# A helical minibinder for glycine cleavage system H protein

Target, a bacterial glycine cleavage system H protein: MRPRWPGPRTTPSGSARCCRVPPAPSGRPASGNVRTVDTPDDLRYSSDHEWVRVEGGTARMGITDYAQDALGDVVFVQLPSAGAAVTAGSSISEVESTKSVSEIYAPVTGTVVEVNDELADQPQHLNEDPYGDGWICVIELADRGEVDRLLDAEGYRKLVDD

Starting binder, 63 residues: QRERQAILKAMQIIFKAIRELFRRIAAGLSPEEQRELKAERRRVRERVRRAGQRALRRVAAAQ

The site combines hydrophobic strand residues, Val75 and Phe76, with the acidic Asp73, Glu94, Glu96 and Asp121 and a loop running from Thr98 to Ser100. The binder's first helix lays Leu8, Met11, Gln12 and Phe15 around target Val75, flanked by its own Arg4, Lys16 and Arg19. Its second helix directs Arg45 and Arg49 at the target glutamates, and Gln53 and Leu56 at target Thr98.

All structures and outcomes here are computed predictions, and no binding has been measured. Each design is compared with the reference, the best design so far, beginning with the starting binder.

## K16Q and R49A

With K16Q and R49A together, the modelled interaction gets weaker. In the reference, binder Lys16 forms a salt bridge with target Asp121, and binder Arg49 forms one with target Glu96. Neither replacement is charged, and the design cannot be placed reliably on the target. Either loss could be responsible, and neither mutation is kept.

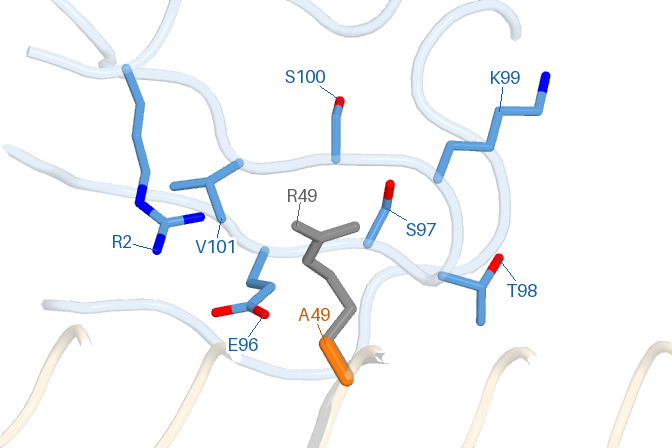
R49A overlaid on the reference pose near target Glu96 to Val101, with the old side chain gray, the new one orange and target residues blue. These views use one predicted model apiece and draw its polar contacts as dashes; the discussion ignores those that don't recur across predictions.

## R49S

R49S alone is inferior by the score and is dropped. Serine lacks the charge and reach that let binder Arg49 pair with target Glu96 and lie against Ser100, and no dependable pose emerges. This suggests that the arginine matters even with binder Lys16 intact.

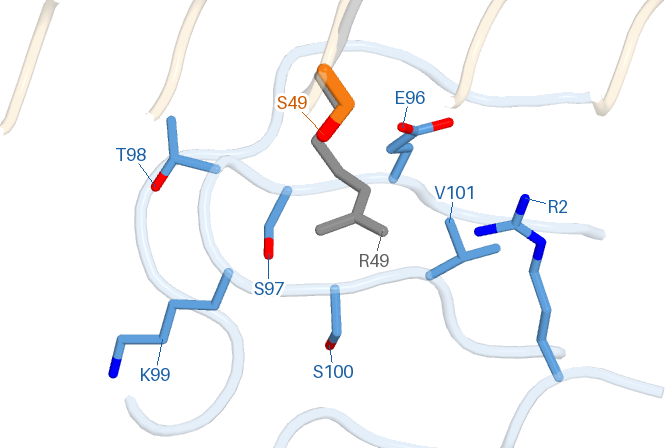
R49S overlaid on the reference pose, beside target Glu96 to Val101.

## I14G

I14G is predicted to boost binding and becomes the reference. Neither isoleucine nor glycine at this first-helix position makes steady contact with the target, but nearby contacts shift. Binder Leu8 moves from target Asp73 to Val75, binder Gln12 gains a hydrogen bond to the target's Ala120 backbone, and binder Lys16 meets target Phe76. Glycine usually destabilizes a helix, but removing the side chain may let this one settle differently on the site.

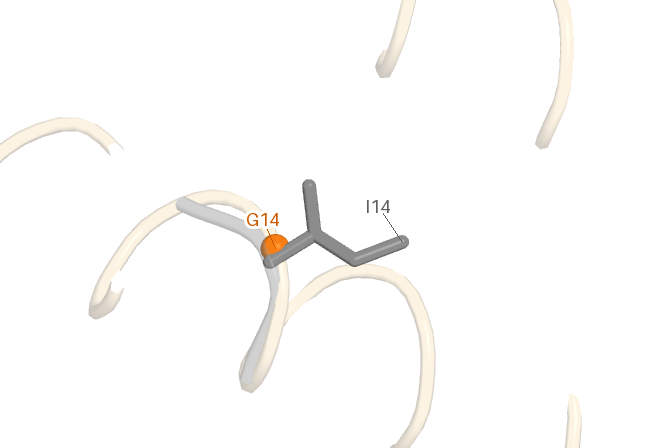
I14G, with the earlier binder overlaid on the new pose and no target residue near enough to draw.

## R49S on the Gly14 binder

Repeated on the new reference, R49S makes the modelled interaction much weaker and is discarded. Binder Arg49 here pairs with target Glu96, hydrogen-bonds to the Ser97 backbone and rests along Thr98, Lys99 and Ser100. With serine, the binder's placement is uncertain. The larger penalty may reflect the arginine's fuller engagement with the loop.

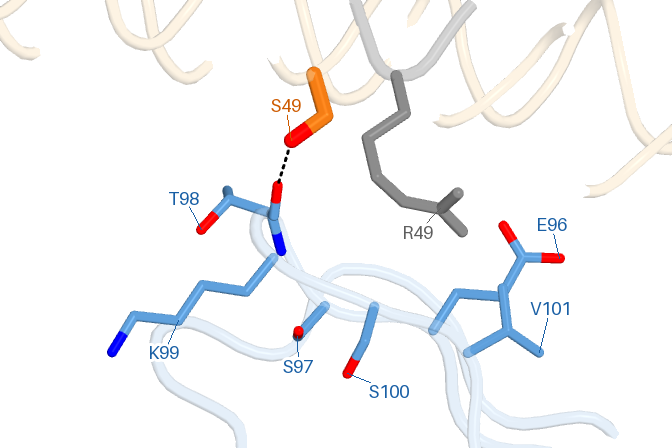
R49S beside target Glu96, Ser97 and the Thr98 to Ser100 loop.

## K9N

K9N leaves predicted binding essentially unchanged and is not adopted. Lys9, on the binder's first helix, only grazes target Asp121, and asparagine makes no lasting contact. Binder Leu8 regains target Asp73 without evident benefit. Position 9 appears peripheral.

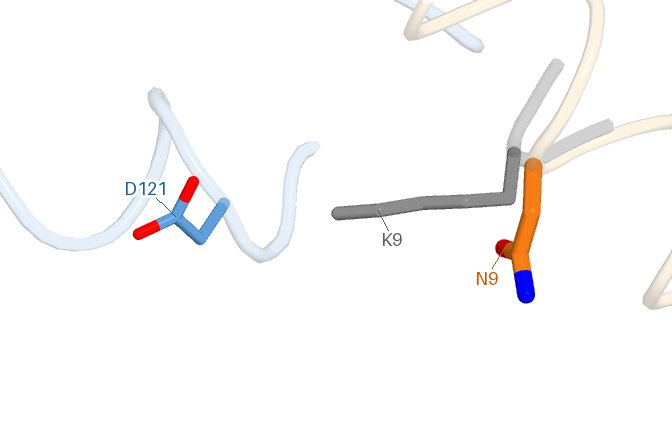
K9N with target Asp121.

## M11L

The M11L design is far inferior by the score, so methionine stays. Binder Met11 lies against target Thr98 in the reference, whereas the leucine design has no trustworthy pose. Both residues are hydrophobic, but the shorter, branched leucine may be unable to follow methionine's flexible path to the loop.

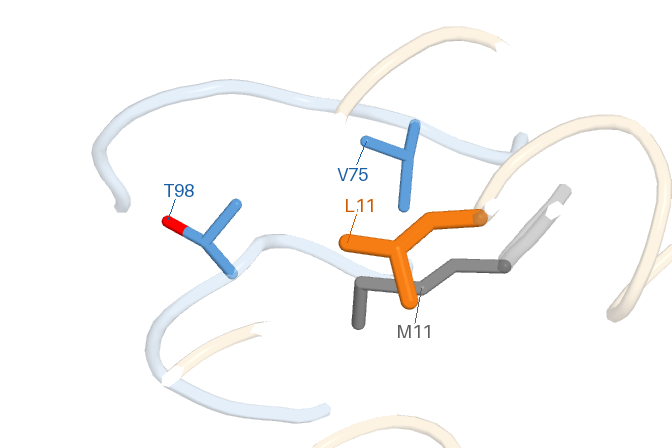
M11L with target Val75 and Thr98.

## R42Q

After R42Q, the modelled interaction is about as strong as before, and the reference stands. Arg42, on the binder's second helix, merely brushes target Ser15, and glutamine finds no steady partner. A hydrogen bond from binder Arg19 to target Gln78 also disappears, apparently at little cost.

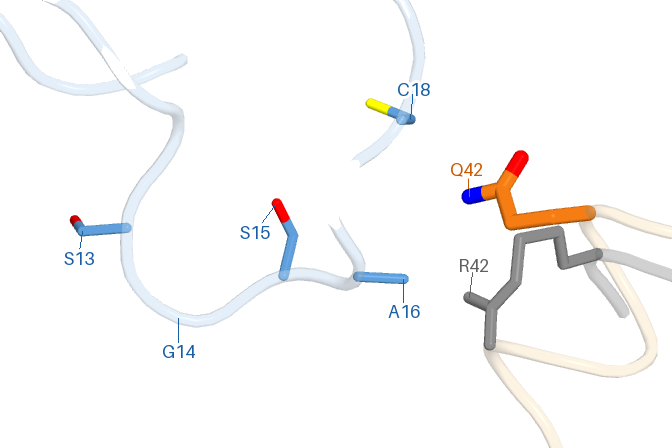
R42Q near target Ser15 and its neighbours.

## Q12E

Q12E is predicted to diminish binding and is set aside. Binder Gln12 touches target Val75 and Pro123 and hydrogen-bonds to the Ala120 backbone, while glutamate retains only Val75. Binder Arg19 also loses its hydrogen bond to target Gln78, and binder Arg49 its contact with target Lys99. Despite its similar shape, glutamate cannot donate a hydrogen bond to a backbone carbonyl, and its charge is probably unwelcome near target Asp121.

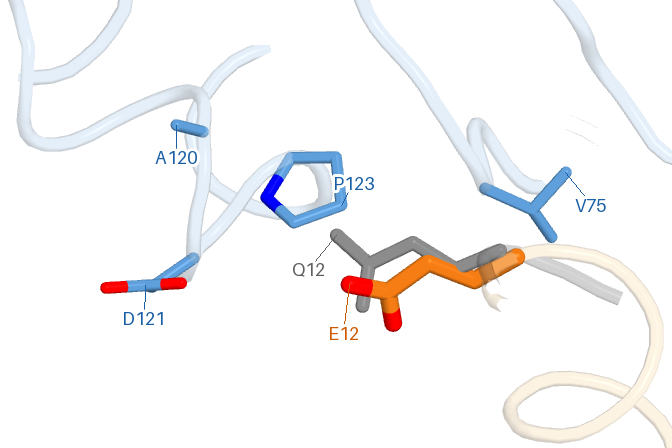
Q12E among target Val75, Ala120, Asp121 and Pro123.

## I18V and V44A

The design combining I18V and V44A is superior by the score, and both mutations join I14G in the reference. They trim a hydrophobic side chain on each binder helix, at positions with no steady target contact before or after. The contacts do not explain the gain, and it cannot be assigned to either mutation alone.

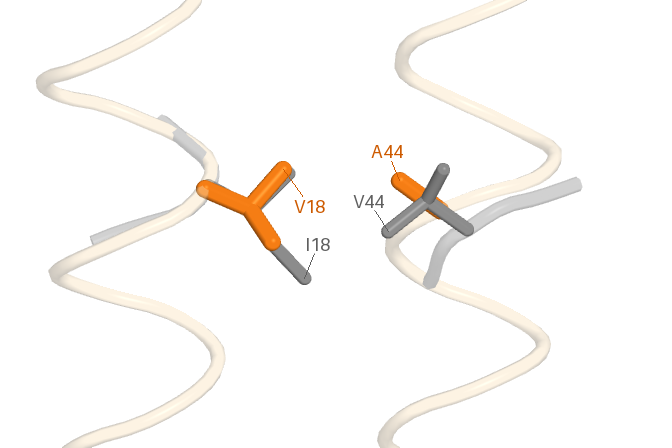
I18V and V44A, with no target residue close enough to show.

## R49A

On this reference, R49A is predicted to diminish binding sharply and is not kept. Alanine can reproduce neither binder Arg49's salt bridge to target Glu96 nor its hydrogen bond to the Ser97 backbone, and it offers little surface to the loop. The binder has no reliable placement, as with serine.

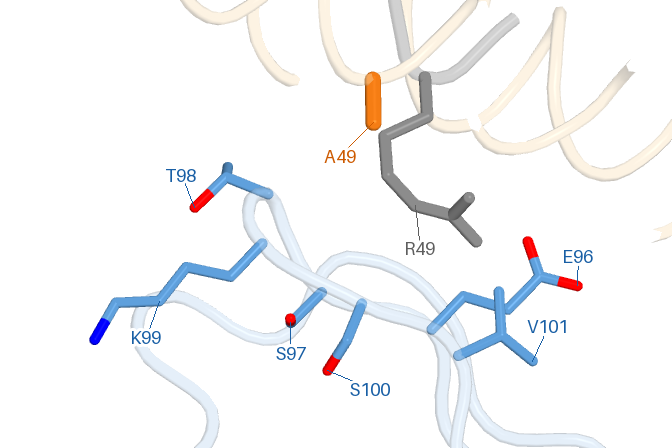
R49A facing target Glu96 to Val101.

## L8E

L8E makes the modelled interaction far weaker, so leucine remains. Binder Leu8, early in the first helix, sits against target Asp73 and Val75. The glutamate design yields no credible pose, plausibly because it brings a negative charge to the aspartate and takes hydrophobic cover from the valine.

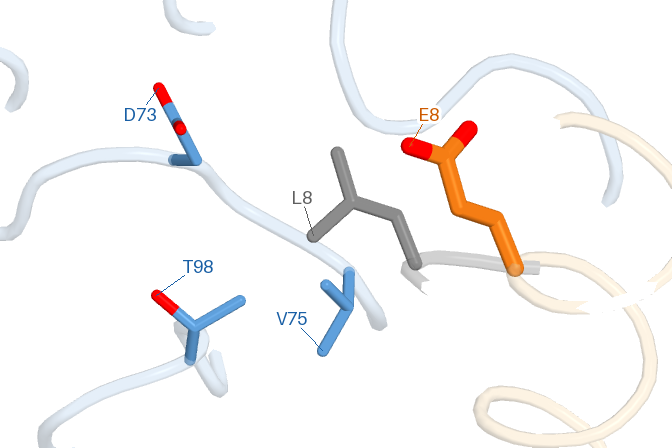
L8E with target Asp73, Val75 and Thr98.

## L8W

L8W is far inferior by the score and is also dropped. Tryptophan keeps binder position 8 hydrophobic, yet the docking becomes uncertain. Its rigid rings may be too large for the space leucine fills beside target Asp73 and Val75. Taken with L8E, this suggests that both size and polarity matter here.

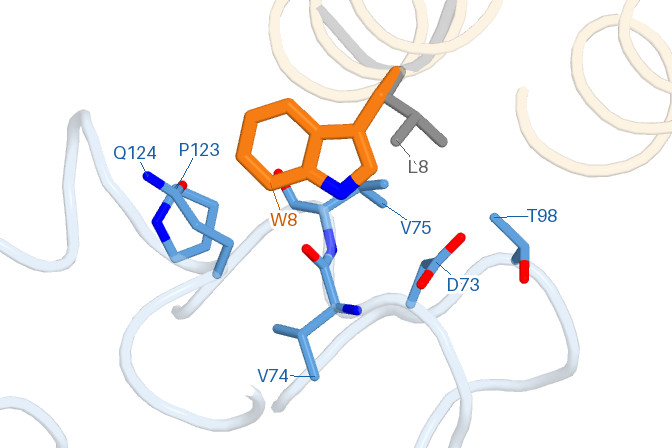
L8W overlaid on the reference pose, near target Asp73, Val75, Thr98 and Pro123.

## F15I

With F15I, the modelled interaction gets weaker, and phenylalanine is retained. Binder Phe15 spans target Val75, Phe76 and Glu96, but isoleucine misses Val75. Binder Leu8 also leaves that valine, binder Gln12 loses its bond to the target's Ala120 backbone, and binder Arg19 trades contact with target Gln78 for a salt bridge to Glu94. The broad aromatic ring seems to help seat the whole first helix.

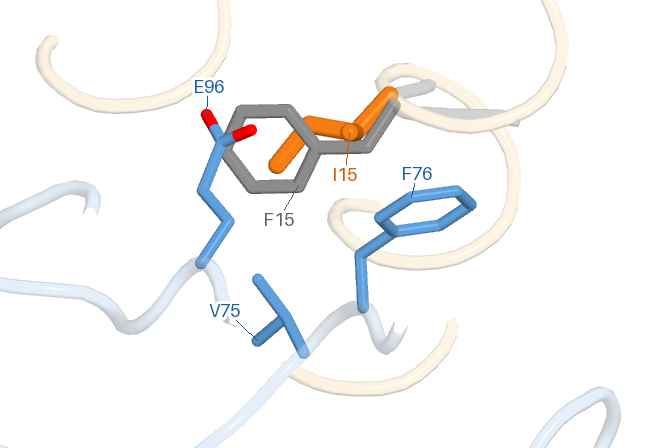
F15I with target Val75, Phe76 and Glu96, the earlier binder overlaid on the new pose.

## M11F

M11F is predicted to diminish binding greatly and is rejected. Binder Met11 now reaches both target Val75 and Thr98, and the phenylalanine design cannot be positioned with confidence. Since leucine also fares badly, the position probably depends on methionine's slender, flexible shape beyond its hydrophobicity.

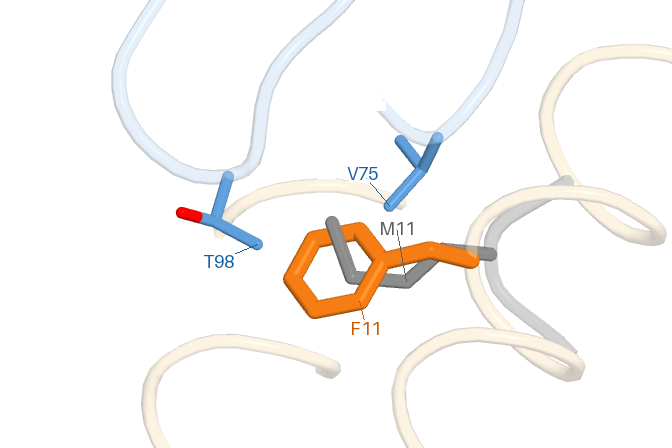
M11F beside target Val75 and Thr98.

## R49K and L56A

Pairing R49K with L56A gives a design far inferior by the score, and neither is carried forward. No reliable pose results. Lysine preserves binder Arg49's charge but lacks the flat guanidinium group suited to engaging target Glu96 and the Ser97 backbone together. Alanine removes most of the binder Leu56 side chain that rests on target Thr98. The two effects cannot be separated.

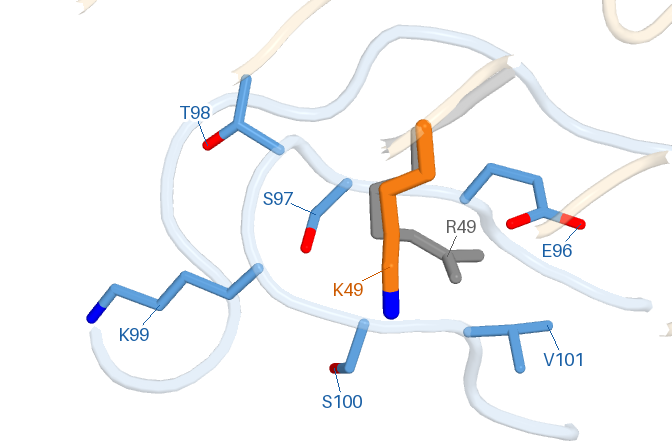
R49K overlaid on the reference pose, alongside target Glu96 to Val101.

## R4N and Q12F

Under R4N and Q12F, the modelled interaction gets much weaker, and the reference holds. Asparagine cannot replace binder Arg4's salt bridge to target Asp73. Phenylalanine lacks the amide with which binder Gln12 bonds to the target's Ala120 backbone, and it may crowd target Val75 and Pro123. The pose is uncertain, and either mutation could be the cause.

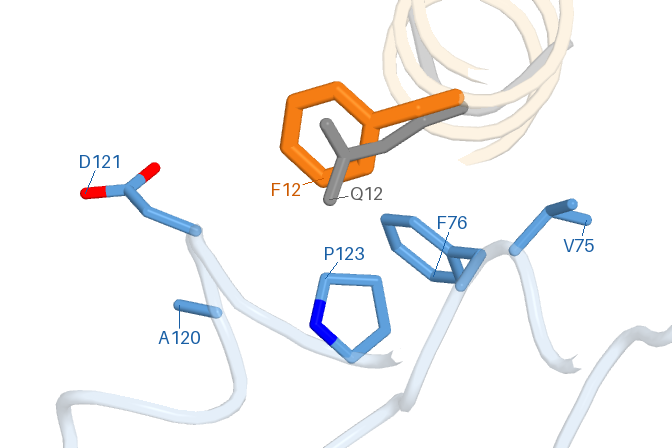
Q12F among target Val75, Phe76, Ala120, Asp121 and Pro123.

## R49Y

R49Y is far inferior by the score, so arginine stays. Tyrosine offers bulk and a hydrogen-bonding group but no positive charge for target Glu96, and again no dependable pose appears. Size alone does not seem to be what alanine and serine lack at binder position 49.

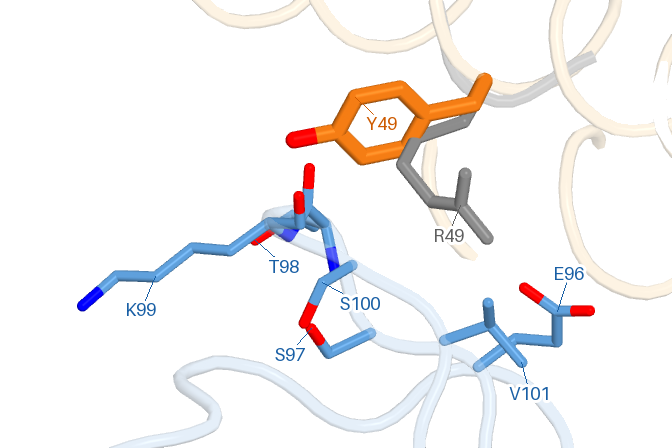
R49Y overlaid on the reference pose, next to target Glu96 to Val101.

## R19Y

R19Y is predicted to boost binding greatly and enters the reference. Binder Arg19 lies against target Phe76 and Gln78 and hydrogen-bonds to the latter. Tyrosine gives up that bond but still touches both residues, adds contact with target Glu96, and hydrogen-bonds to Glu94 and Glu96. The gain plausibly comes from matching both sides of the site's chemistry, with a ring for the phenylalanine and a hydroxyl for the carboxylates.

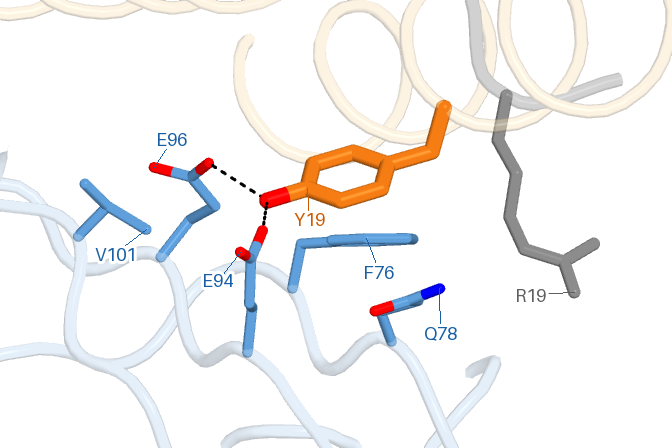
R19Y with target Phe76, Gln78, Glu94, Glu96 and Val101.

## R45L and R49S

R45L with R49S makes the modelled interaction far weaker, and both are dropped. Binder Arg45 pairs with target Glu94 and Glu96, while binder Arg49 pairs with Glu96 and grips the adjoining loop. In their place, Leu45 only skims target Glu94, Glu96 and Val101, and Ser49 just reaches target Ser97 and Val101. Binder Leu8 and Met11 both leave target Val75, and Met11 leaves target Thr98, although binder Gln12 gains a hydrogen bond to the Val75 backbone. Binder Tyr19 apparently cannot compensate for losing both arginines.

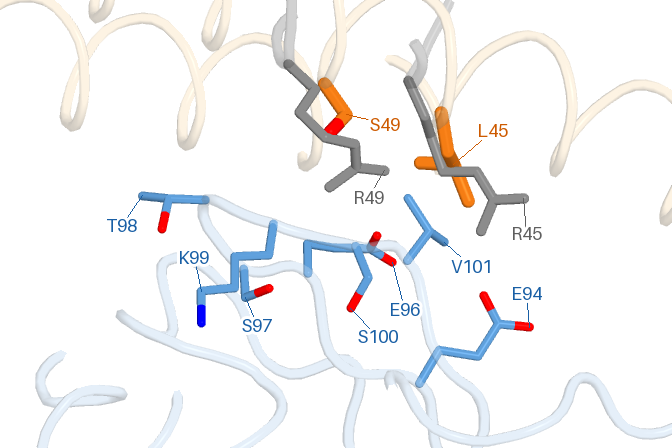
R45L and R49S with target Glu94 and Glu96 to Val101.

## The design with I14G, I18V, R19Y and V44A

The best design overall: QRERQAILKAMQIGFKAVYELFRRIAAGLSPEEQRELKAERRRARERVRRAGQRALRRVAAAQ

It is far superior to the starting binder by the score, and its interface is predicted with confidence. Among its mutated residues, only Tyr19 makes steady contact with the target.

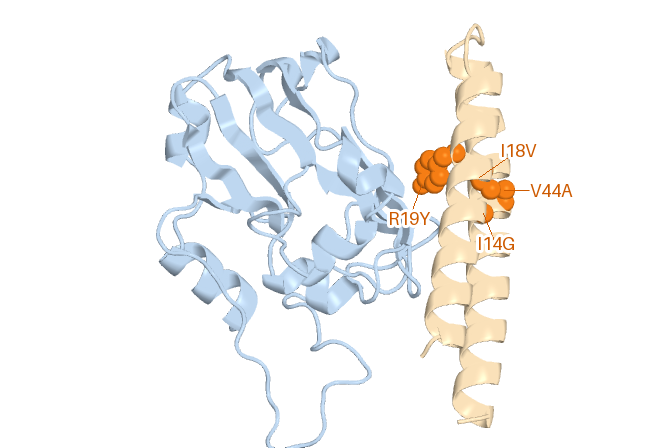
The final complex, with the target pale blue, the binder pale orange and the side chains that differ from the start as orange spheres.

## What this target wants from a binder

The predictions favor a first helix closely fitted around target Val75 and Phe76. On the binder, that means a medium-sized hydrophobic Leu8, a flexible Met11, a neutral amide at Gln12 and an aromatic Phe15. Tyrosine is preferred to arginine at position 19, where it links target Phe76 to Glu94 and Glu96. Binder Arg4 and Lys16 pair with target Asp73 and Asp121, though neither is tested alone.

On the second helix, the predictions favor positive charge facing the glutamates. Binder Arg49 has the clearest support, joining target Glu96 to the Ser97 and Ser100 backbones. Binder Arg41 and Arg45 add salt bridges, and Gln53 and Leu56 meet target Thr98, but their separate contributions are unknown. Binder positions 9 and 42 tolerate the neutral polar residues tried, and smaller side chains are favored at 14 and, as a pair, at 18 and 44.

The predictions argue against replacing binder Arg49, placing acidic residues at 8 or 12, putting a bulky ring at 8 or 11, and exchanging Met11 or Phe15 for a branched aliphatic residue.